A surface that mixes greasy side chains with lysines and arginines asks two things of a binder: cover the hydrocarbon closely, and leave the charges either paired or in water. That is the problem posed by a largely helical site on a DUF1232 domain-containing protein from Fulvivirgaceae. All structures and binding effects here are computed, and none has been tested experimentally.

Target sequence: MAKNVFFDIAIKKASGVLGKKGRLVMLLSKLAMKLRTVNWKDIKTGEVKENFFTLGRLLKAYALGHYREIPWKPLLLLTAAVIYFVNPIDFLPDWIPGIGLTDDIGILMSVFTSFSSEINKFIAWEKSRIFTS

The starting design, a 72-residue minibinder with three helices: SKKKKKKEVKKLFKEFQKLQKKMVENNDDDDVDDKELKELLELKEKIKRMFEENGLEDDEEIEEIYKIVMLV

A model of the two together, with the target as the first chain:
Amino acid sequence: MAKNVFFDIAIKKASGVLGKKGRLVMLLSKLAMKLRTVNWKDIKTGEVKENFFTLGRLLKAYALGHYREIPWKPLLLLTAAVIYFVNPIDFLPDWIPGIGLTDDIGILMSVFTSFSSEINKFIAWEKSRIFTS
Amino acid sequence: SKKKKKKEVKKLFKEFQKLQKKMVENNDDDDVDDKELKELLELKEKIKRMFEENGLEDDEEIEEIYKIVMLV
Repeated sequence: MAKNVFFDIAIKKASGVLGKKGRLVMLLSKLAMKLRTVNWKDIKTGEVKENFFTLGRLLKAYALGHYREIPWKPLLLLTAAVIYFVNPIDFLPDWIPGIGLTDDIGILMSVFTSFSSEINKFIAWEKSRIFTS
Repeated sequence: SKKKKKKEVKKLFKEFQKLQKKMVENNDDDDVDDKELKELLELKEKIKRMFEENGLEDDEEIEEIYKIVMLV
């Protein structure tokens, strides 16, 4: 991730968060708060919003021990994307009303694209649990 | 009566958000306290029941509230 030191900080934090259920629960609460406060009226960010809802469900299933079939590297980087998104960095207000897209969305989309197969695998697992027949 | 139930869900969600803010402010180690988590989960369950029992999925704002509380 060129030029974004804040994502590197999120990567360093992600292993500590994944190592303790209470920290994962706190991260999910922060994600829930952030998803409500960001202005999602820009259609360009709708895909990001849905991916964060999906990641939230994945991390909750991981925290509860229900979903562990994800390799460490994708799990770490997807968790870092959540940490980055919820980080209270005031000088990057891209998610607040009147602000357009920035490099932050590009970084997040790059992570989601790089691990789309793991995200889709979780979605398939989640659907199989609901027994949609 | 759906309009009344939707208003109650919004009221409960405001309490849910207030408790989440307290949790974030009170836990400098980014680790949740069991007592605070229990209170939050009780509010979540109230919102979940009201949403599911009253068929509130026809309102986008209320459905988003449901999706948000179910993350916890």

Each mutant is compared with the parent sequence, meaning the best design so far. Mutations always belong to the binder.

V32L+K67L+L71I changes a loop valine lying against target G22 and V25, plus two helix 3 residues: K67 pairs with target E50, and L71 touches target L31, A32, F53 and G56. Predicted binding is much weaker. The E50 salt bridge disappears and I71 reaches only target L28 and F53, so both charge pairing and packing may suffer.

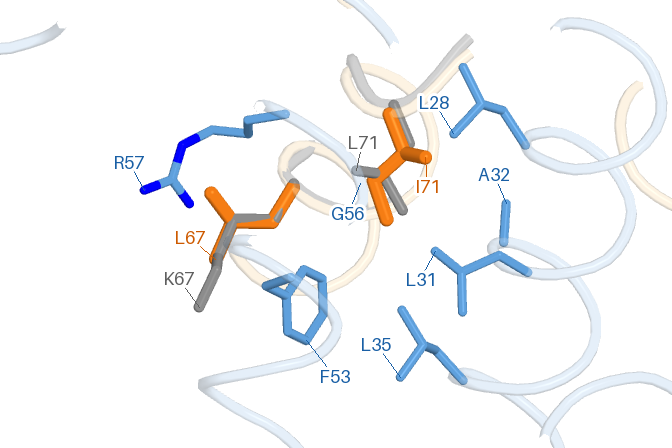
K67L and L71I near target L28, L31, A32 and F53, with old side chains gray, new ones orange and the target blue. Each close-up shows one of several predicted models, with close polar atoms joined by dashes; only those that persist from model to model count as bonds in the text.

E61Q+M70L+L71I alters the same leucine, a salt bridge to target R36 (E61) and a backbone hydrogen bond to target K60 (M70). The mutant ranks worse. Both polar links vanish, a plausible cost, although I71 keeps most of the leucine's neighbors this time.

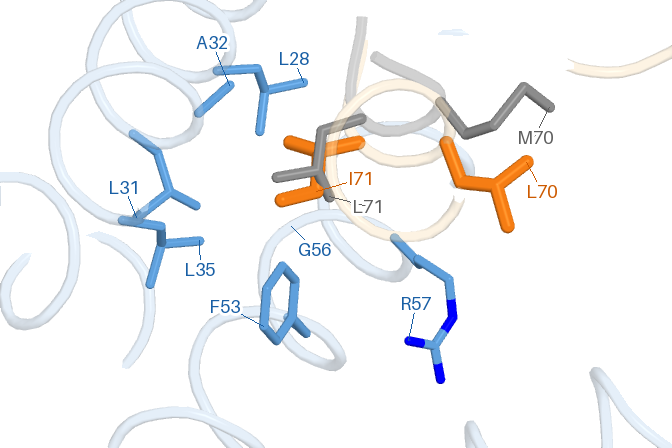
M70L and L71I, with target L28, L31, F53 and G56.

In I65D+K67R, I65 has no lasting target contact, while K67 lies on target F53 and pairs with E50. The modelled interaction gets stronger, and this becomes the parent sequence. R67 keeps both contacts despite nearby target R57, and D65 finds no regular partner. Arginine's broad, charged tip may suit an acid beside an aromatic ring, but the two mutations cannot be separated.

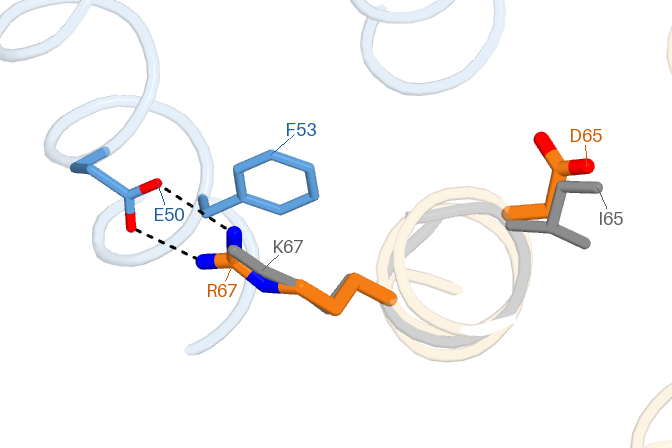
I65D and K67R, with target E50 and F53.

D31E+V32L+I68T changes two loop residues facing target K20, G22, R23 and V25, and a helix 3 isoleucine touching target A32, L35, R36 and F53. The ranking is essentially unchanged, so the parent stays. E31 pairs with R23 instead of K20, L32 makes a backbone hydrogen bond to G22, and T68 loses only L35. Gains and losses may cancel.

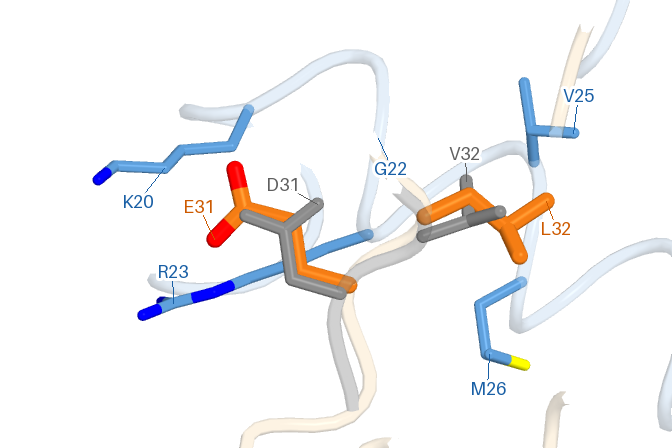
D31E and V32L beside target K20, G22, R23, V25 and M26.

D30I+I68E replaces that isoleucine and a loop aspartate paired with target K30. It is predicted to bind worse. The K30 pair is lost, and E68 bridges to target R36 but leaves A32, L35 and F53. A new salt bridge probably does not repay the lost nonpolar contact.

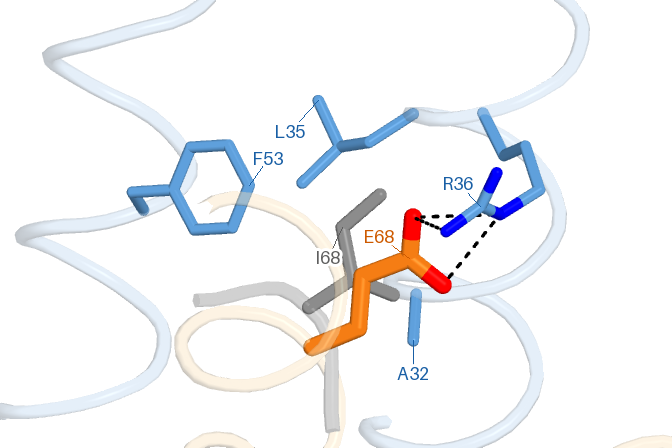
I68E among target A32, L35, R36 and F53.

Q20E+D29A+L71F involves helix 1's Q20, which hydrogen-bonds to target S29 and R36, loop residue D29, which grazes target R23, and L71 on the F53 patch. Predicted binding is weaker. E20 pairs with R36 but loses the S29 hydrogen bond. F71 touches more residues than leucine did, so extra contact alone does not secure a better ranking.

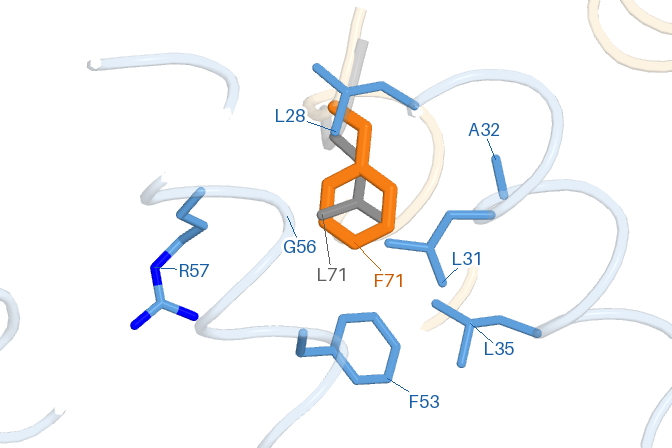
L71F with target L31, A32, L35, F53 and G56.

M23R+R67I+V72A changes helix 1's contact with target M26, the arginine paired with target E50, and a terminal valine at the interface's edge. This ranks far worse. The model cannot place the binder reliably, leaving the cause uncertain, though isoleucine could not pair with E50.

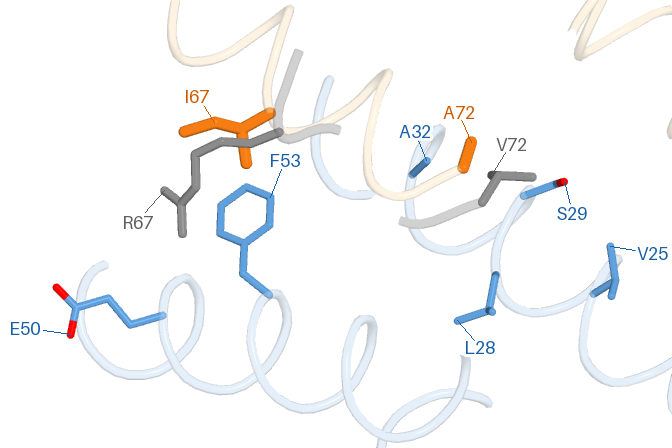
R67I and V72A, with target L28, S29, E50 and F53.

Q17M+D31P+E64D affects Q17 in helix 1, against target R36; D31, paired with target K20; and E64 in helix 3, paired with target K49. The modelled interaction weakens. M17 still meets R36, but P31 loses its contacts and D64 only brushes K49. The two missing salt bridges are likely contributors.

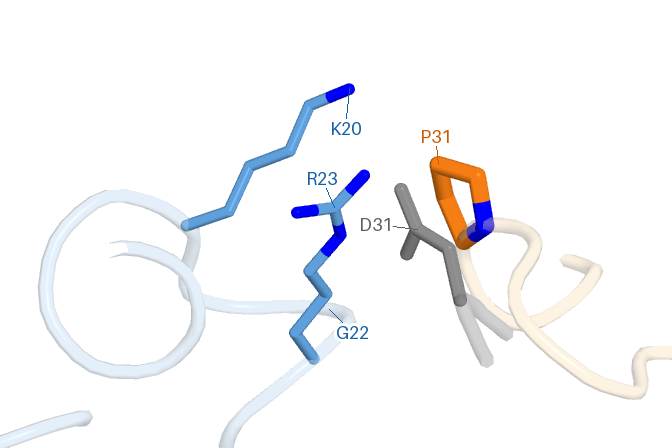
D31P beside target K20, G22 and R23.

V24Y+L37I+L40Y changes helix 1's V24, on target K30 and M33, and two helix 2 leucines: L37 on target V25, and L40 just reaching target S29. The mutant is predicted to bind much worse. Both tyrosines hydrogen-bond to S29 and I37 keeps V25, so the contacts do not explain the drop. The rings may be too bulky.

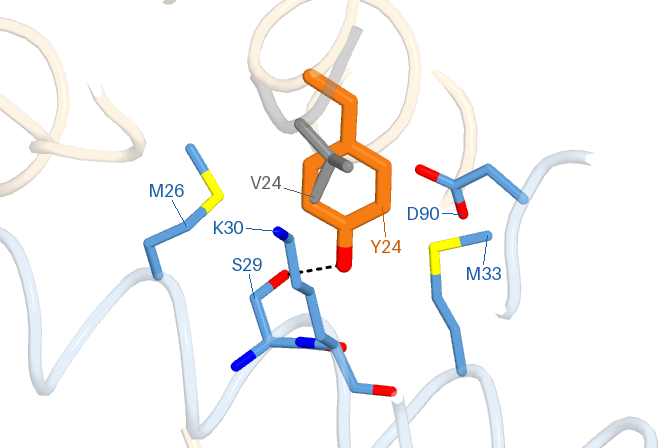
V24Y with target M26, S29, K30 and M33.

Q17M+E64G+R67Q changes the contact with target R36 and the residues paired with target K49 and E50. Predicted binding is far weaker. M17 stays on R36 and Q67 on target F53, but both salt bridges are gone, probably at a price. Glycine may also destabilize helix 3.

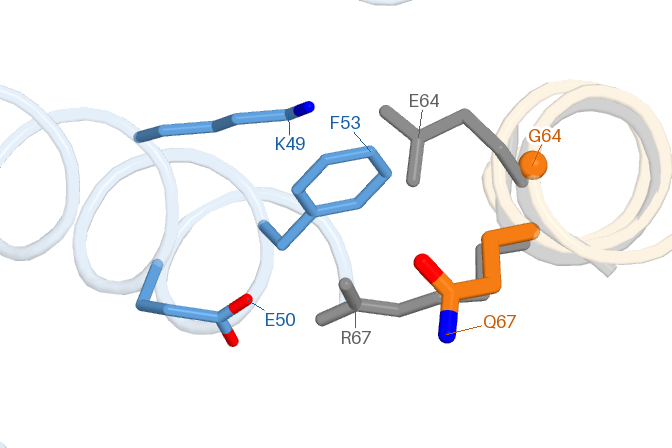
E64G and R67Q, with target K49, E50 and F53.

Q20N+R49K+E64D shortens the partners of target S29 and K49, and swaps a helix 2 arginine with no regular target contact. It ranks better and becomes the parent sequence. N20 hydrogen-bonds to both the side chain and backbone of S29, and D64 now holds the salt bridge to target K49. The shorter amide may fit S29 better, though it is not tested alone.

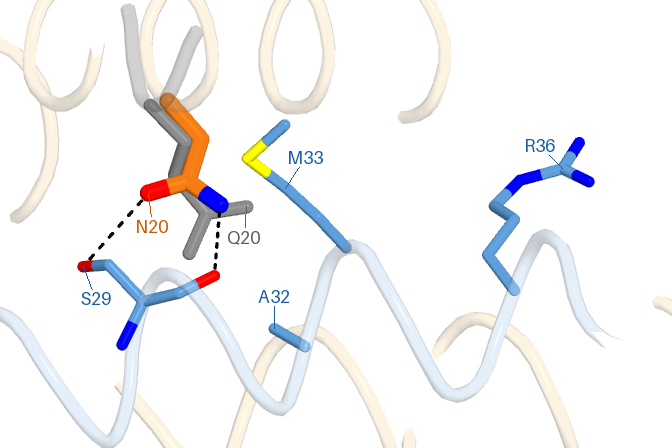
Q20N near target S29, A32, M33 and R36.

L40I+K44H alters helix 2, where L40 has no persistent contact and K44 sits near the like-charged target K60. The result ranks worse. I40 makes no contact and H44 only grazes K60. Easing that repulsion might seem helpful, and the contacts offer no clear reason for the decline.

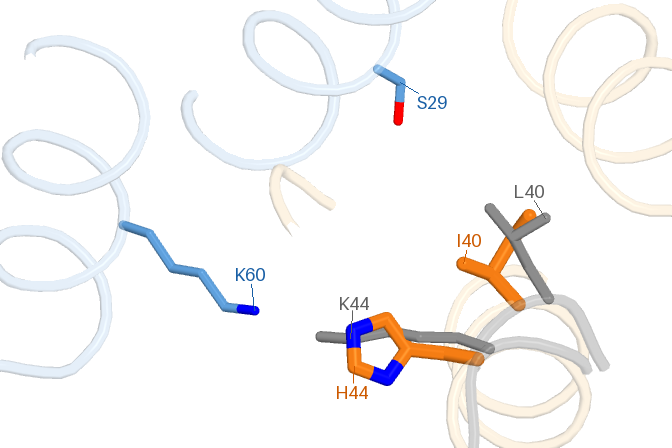
L40I and K44H, with target S29 and K60.

L43V+K48R changes two helix 2 residues that lack steady contact with the target. Predicted binding is about the same, and the parent is kept. Neither replacement engages the target, which fits the neutral result.

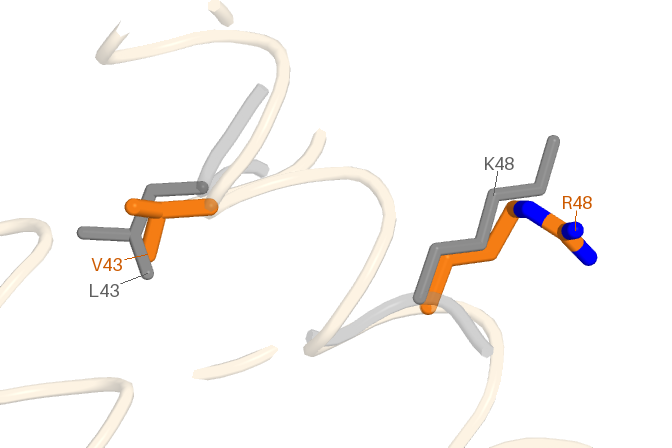
L43V and K48R, with no target residue close enough to draw.

K4M+V24I+V32P changes a noncontacting helix 1 lysine, V24 on target M26, S29, K30 and M33, and V32 on target V25 and M26. This is predicted to bind better and becomes the parent sequence. I24 keeps all but M26, P32 adds target G22, and M4 makes no contact. Proline may steady the loop while isoleucine fills a little more space, but neither can be credited alone.

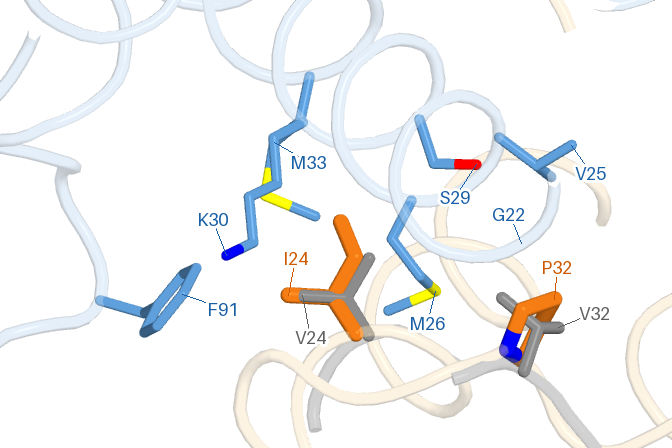
V24I and V32P with target G22, V25, M26, S29, K30 and M33.

L37E+L40A+R67K replaces the leucines near target V25 and S29, and the arginine paired with target E50. The modelled interaction gets much weaker. E37 hardly reaches V25 and A40 makes no contact. K67 rests on target F53 but misses E50, which it reached in the starting design, suggesting that lysine holds this pair less dependably.

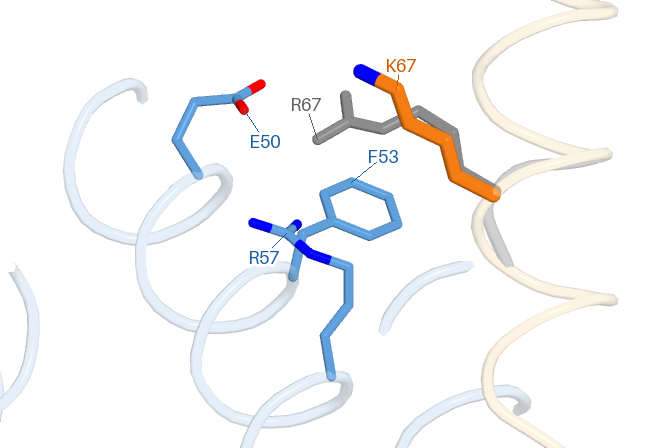
R67K beside target E50, F53 and R57.

N20G+I24Y+L71F changes the hydrogen-bond partner of target S29, the isoleucine on target K30 and M33, and the leucine on target F53. It ranks far worse. No reliable binding arrangement emerges. Removing an amide while adding two rings may spoil the fit, and both aromatic mutations also appeared in earlier weaker mutants.

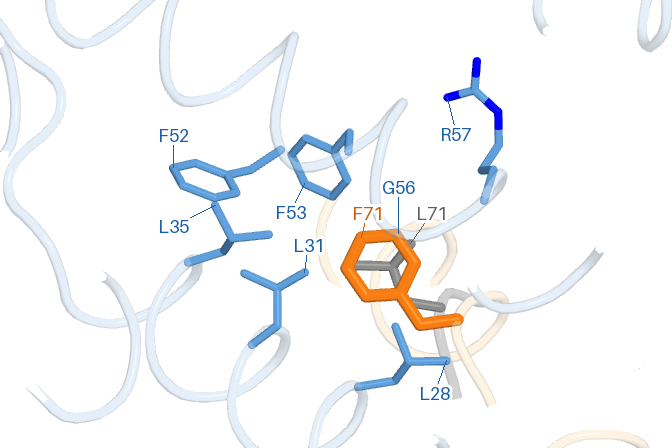
L71F with target L31, F53, G56 and R57.

K21E+E25K+I68F reverses two helix 1 charges, K21 on target M33 and the noncontacting E25, and enlarges I68 on target A32, L35, R36 and F53. Predicted binding is much weaker. E21 keeps M33 and K25 stays clear, but F68 loses A32, and binder D64 parts from target K49. The ring may push helix 3 out of position.

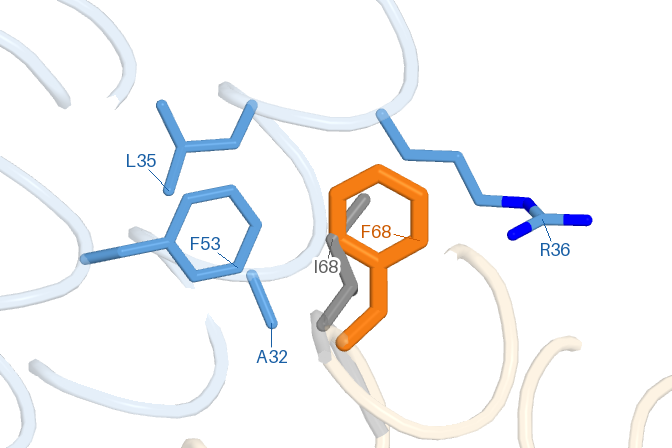
I68F among target A32, L35, R36 and F53.

I24D+D64E+R67Y changes the isoleucine on target S29, K30 and M33, along with the partners of target K49 and E50. The mutant is predicted to bind far worse. E64 keeps its salt bridge, D24 gives up its packing to pair with K30, and Y67 loses E50 and scarcely meets target F53. The losses at 24 and 67 are the likelier causes.

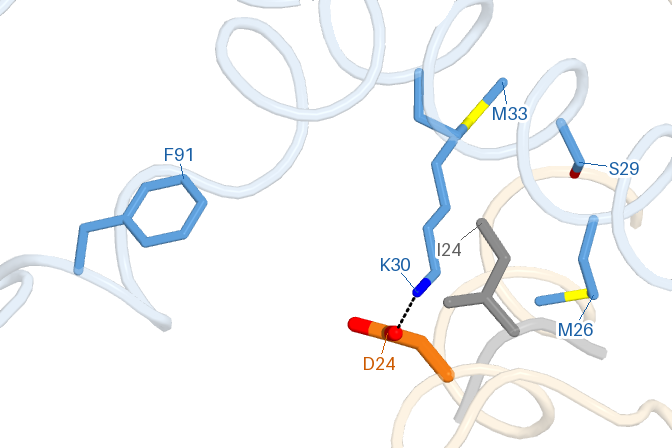
I24D near target M26, S29, K30 and M33.

D31N+L40E+M70A changes D31 against target G22, L40 at the edge of target S29, and M70, whose backbone bonds to target K60. The modelled interaction gets weaker. A70 keeps that bond, E40 still grazes S29, and N31 leaves G22. These small shifts explain little, though losing an acid near a basic stretch of the target may matter.

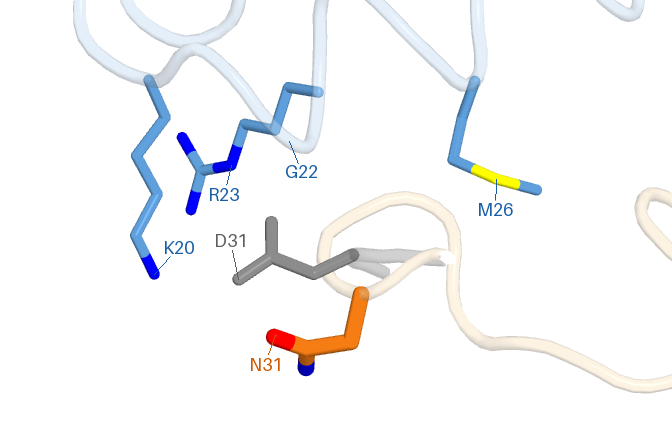
D31N with target K20, G22, R23 and M26.

The best design carries K4M+Q20N+V24I+V32P+R49K+E64D+I65D+K67R. It ranks far better than the start, with a confidently modelled interface in which binder D65 now pairs with target R36.

Final sequence: SKKMKKKEVKKLFKEFQKLNKKMIENNDDDDPDDKELKELLELKEKIKKMFEENGLEDDEEIEDDYRIVMLV

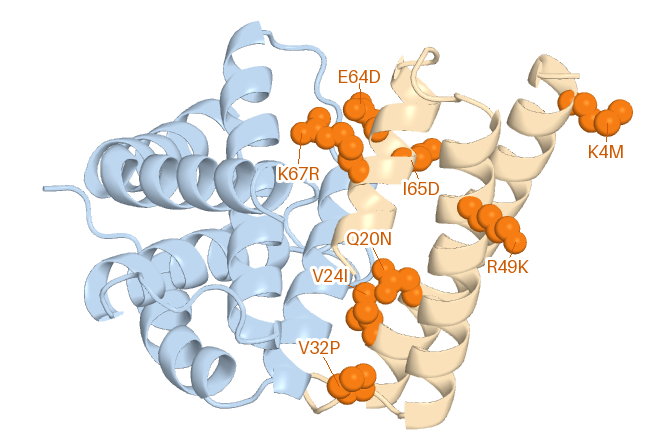
The final complex, with the target pale blue, the binder pale orange and side chains that differ from the start as orange spheres.

The predictions favor a binder with medium-sized aliphatic side chains on the target's nonpolar patches: I68 and L71 around target L31, A32, L35 and F53, I24 against target K30 and M33, and P32 and L37 on target V25. Around these they favor well-placed polar partners: arginine at 67 for target E50, asparagine at 20 for target S29, and acids at 64, 65 and in the loop for target K49, R36 and K30.

They disfavor aromatic rings at binder positions 24, 68 and 71, acids in place of the packing residues at 24, 37 and 68, and any tested replacement of R67 or L71. Because mutations always come in groups, these are patterns rather than isolated effects, but they suggest that this target rewards a snug fit with paired charges more than added bulk.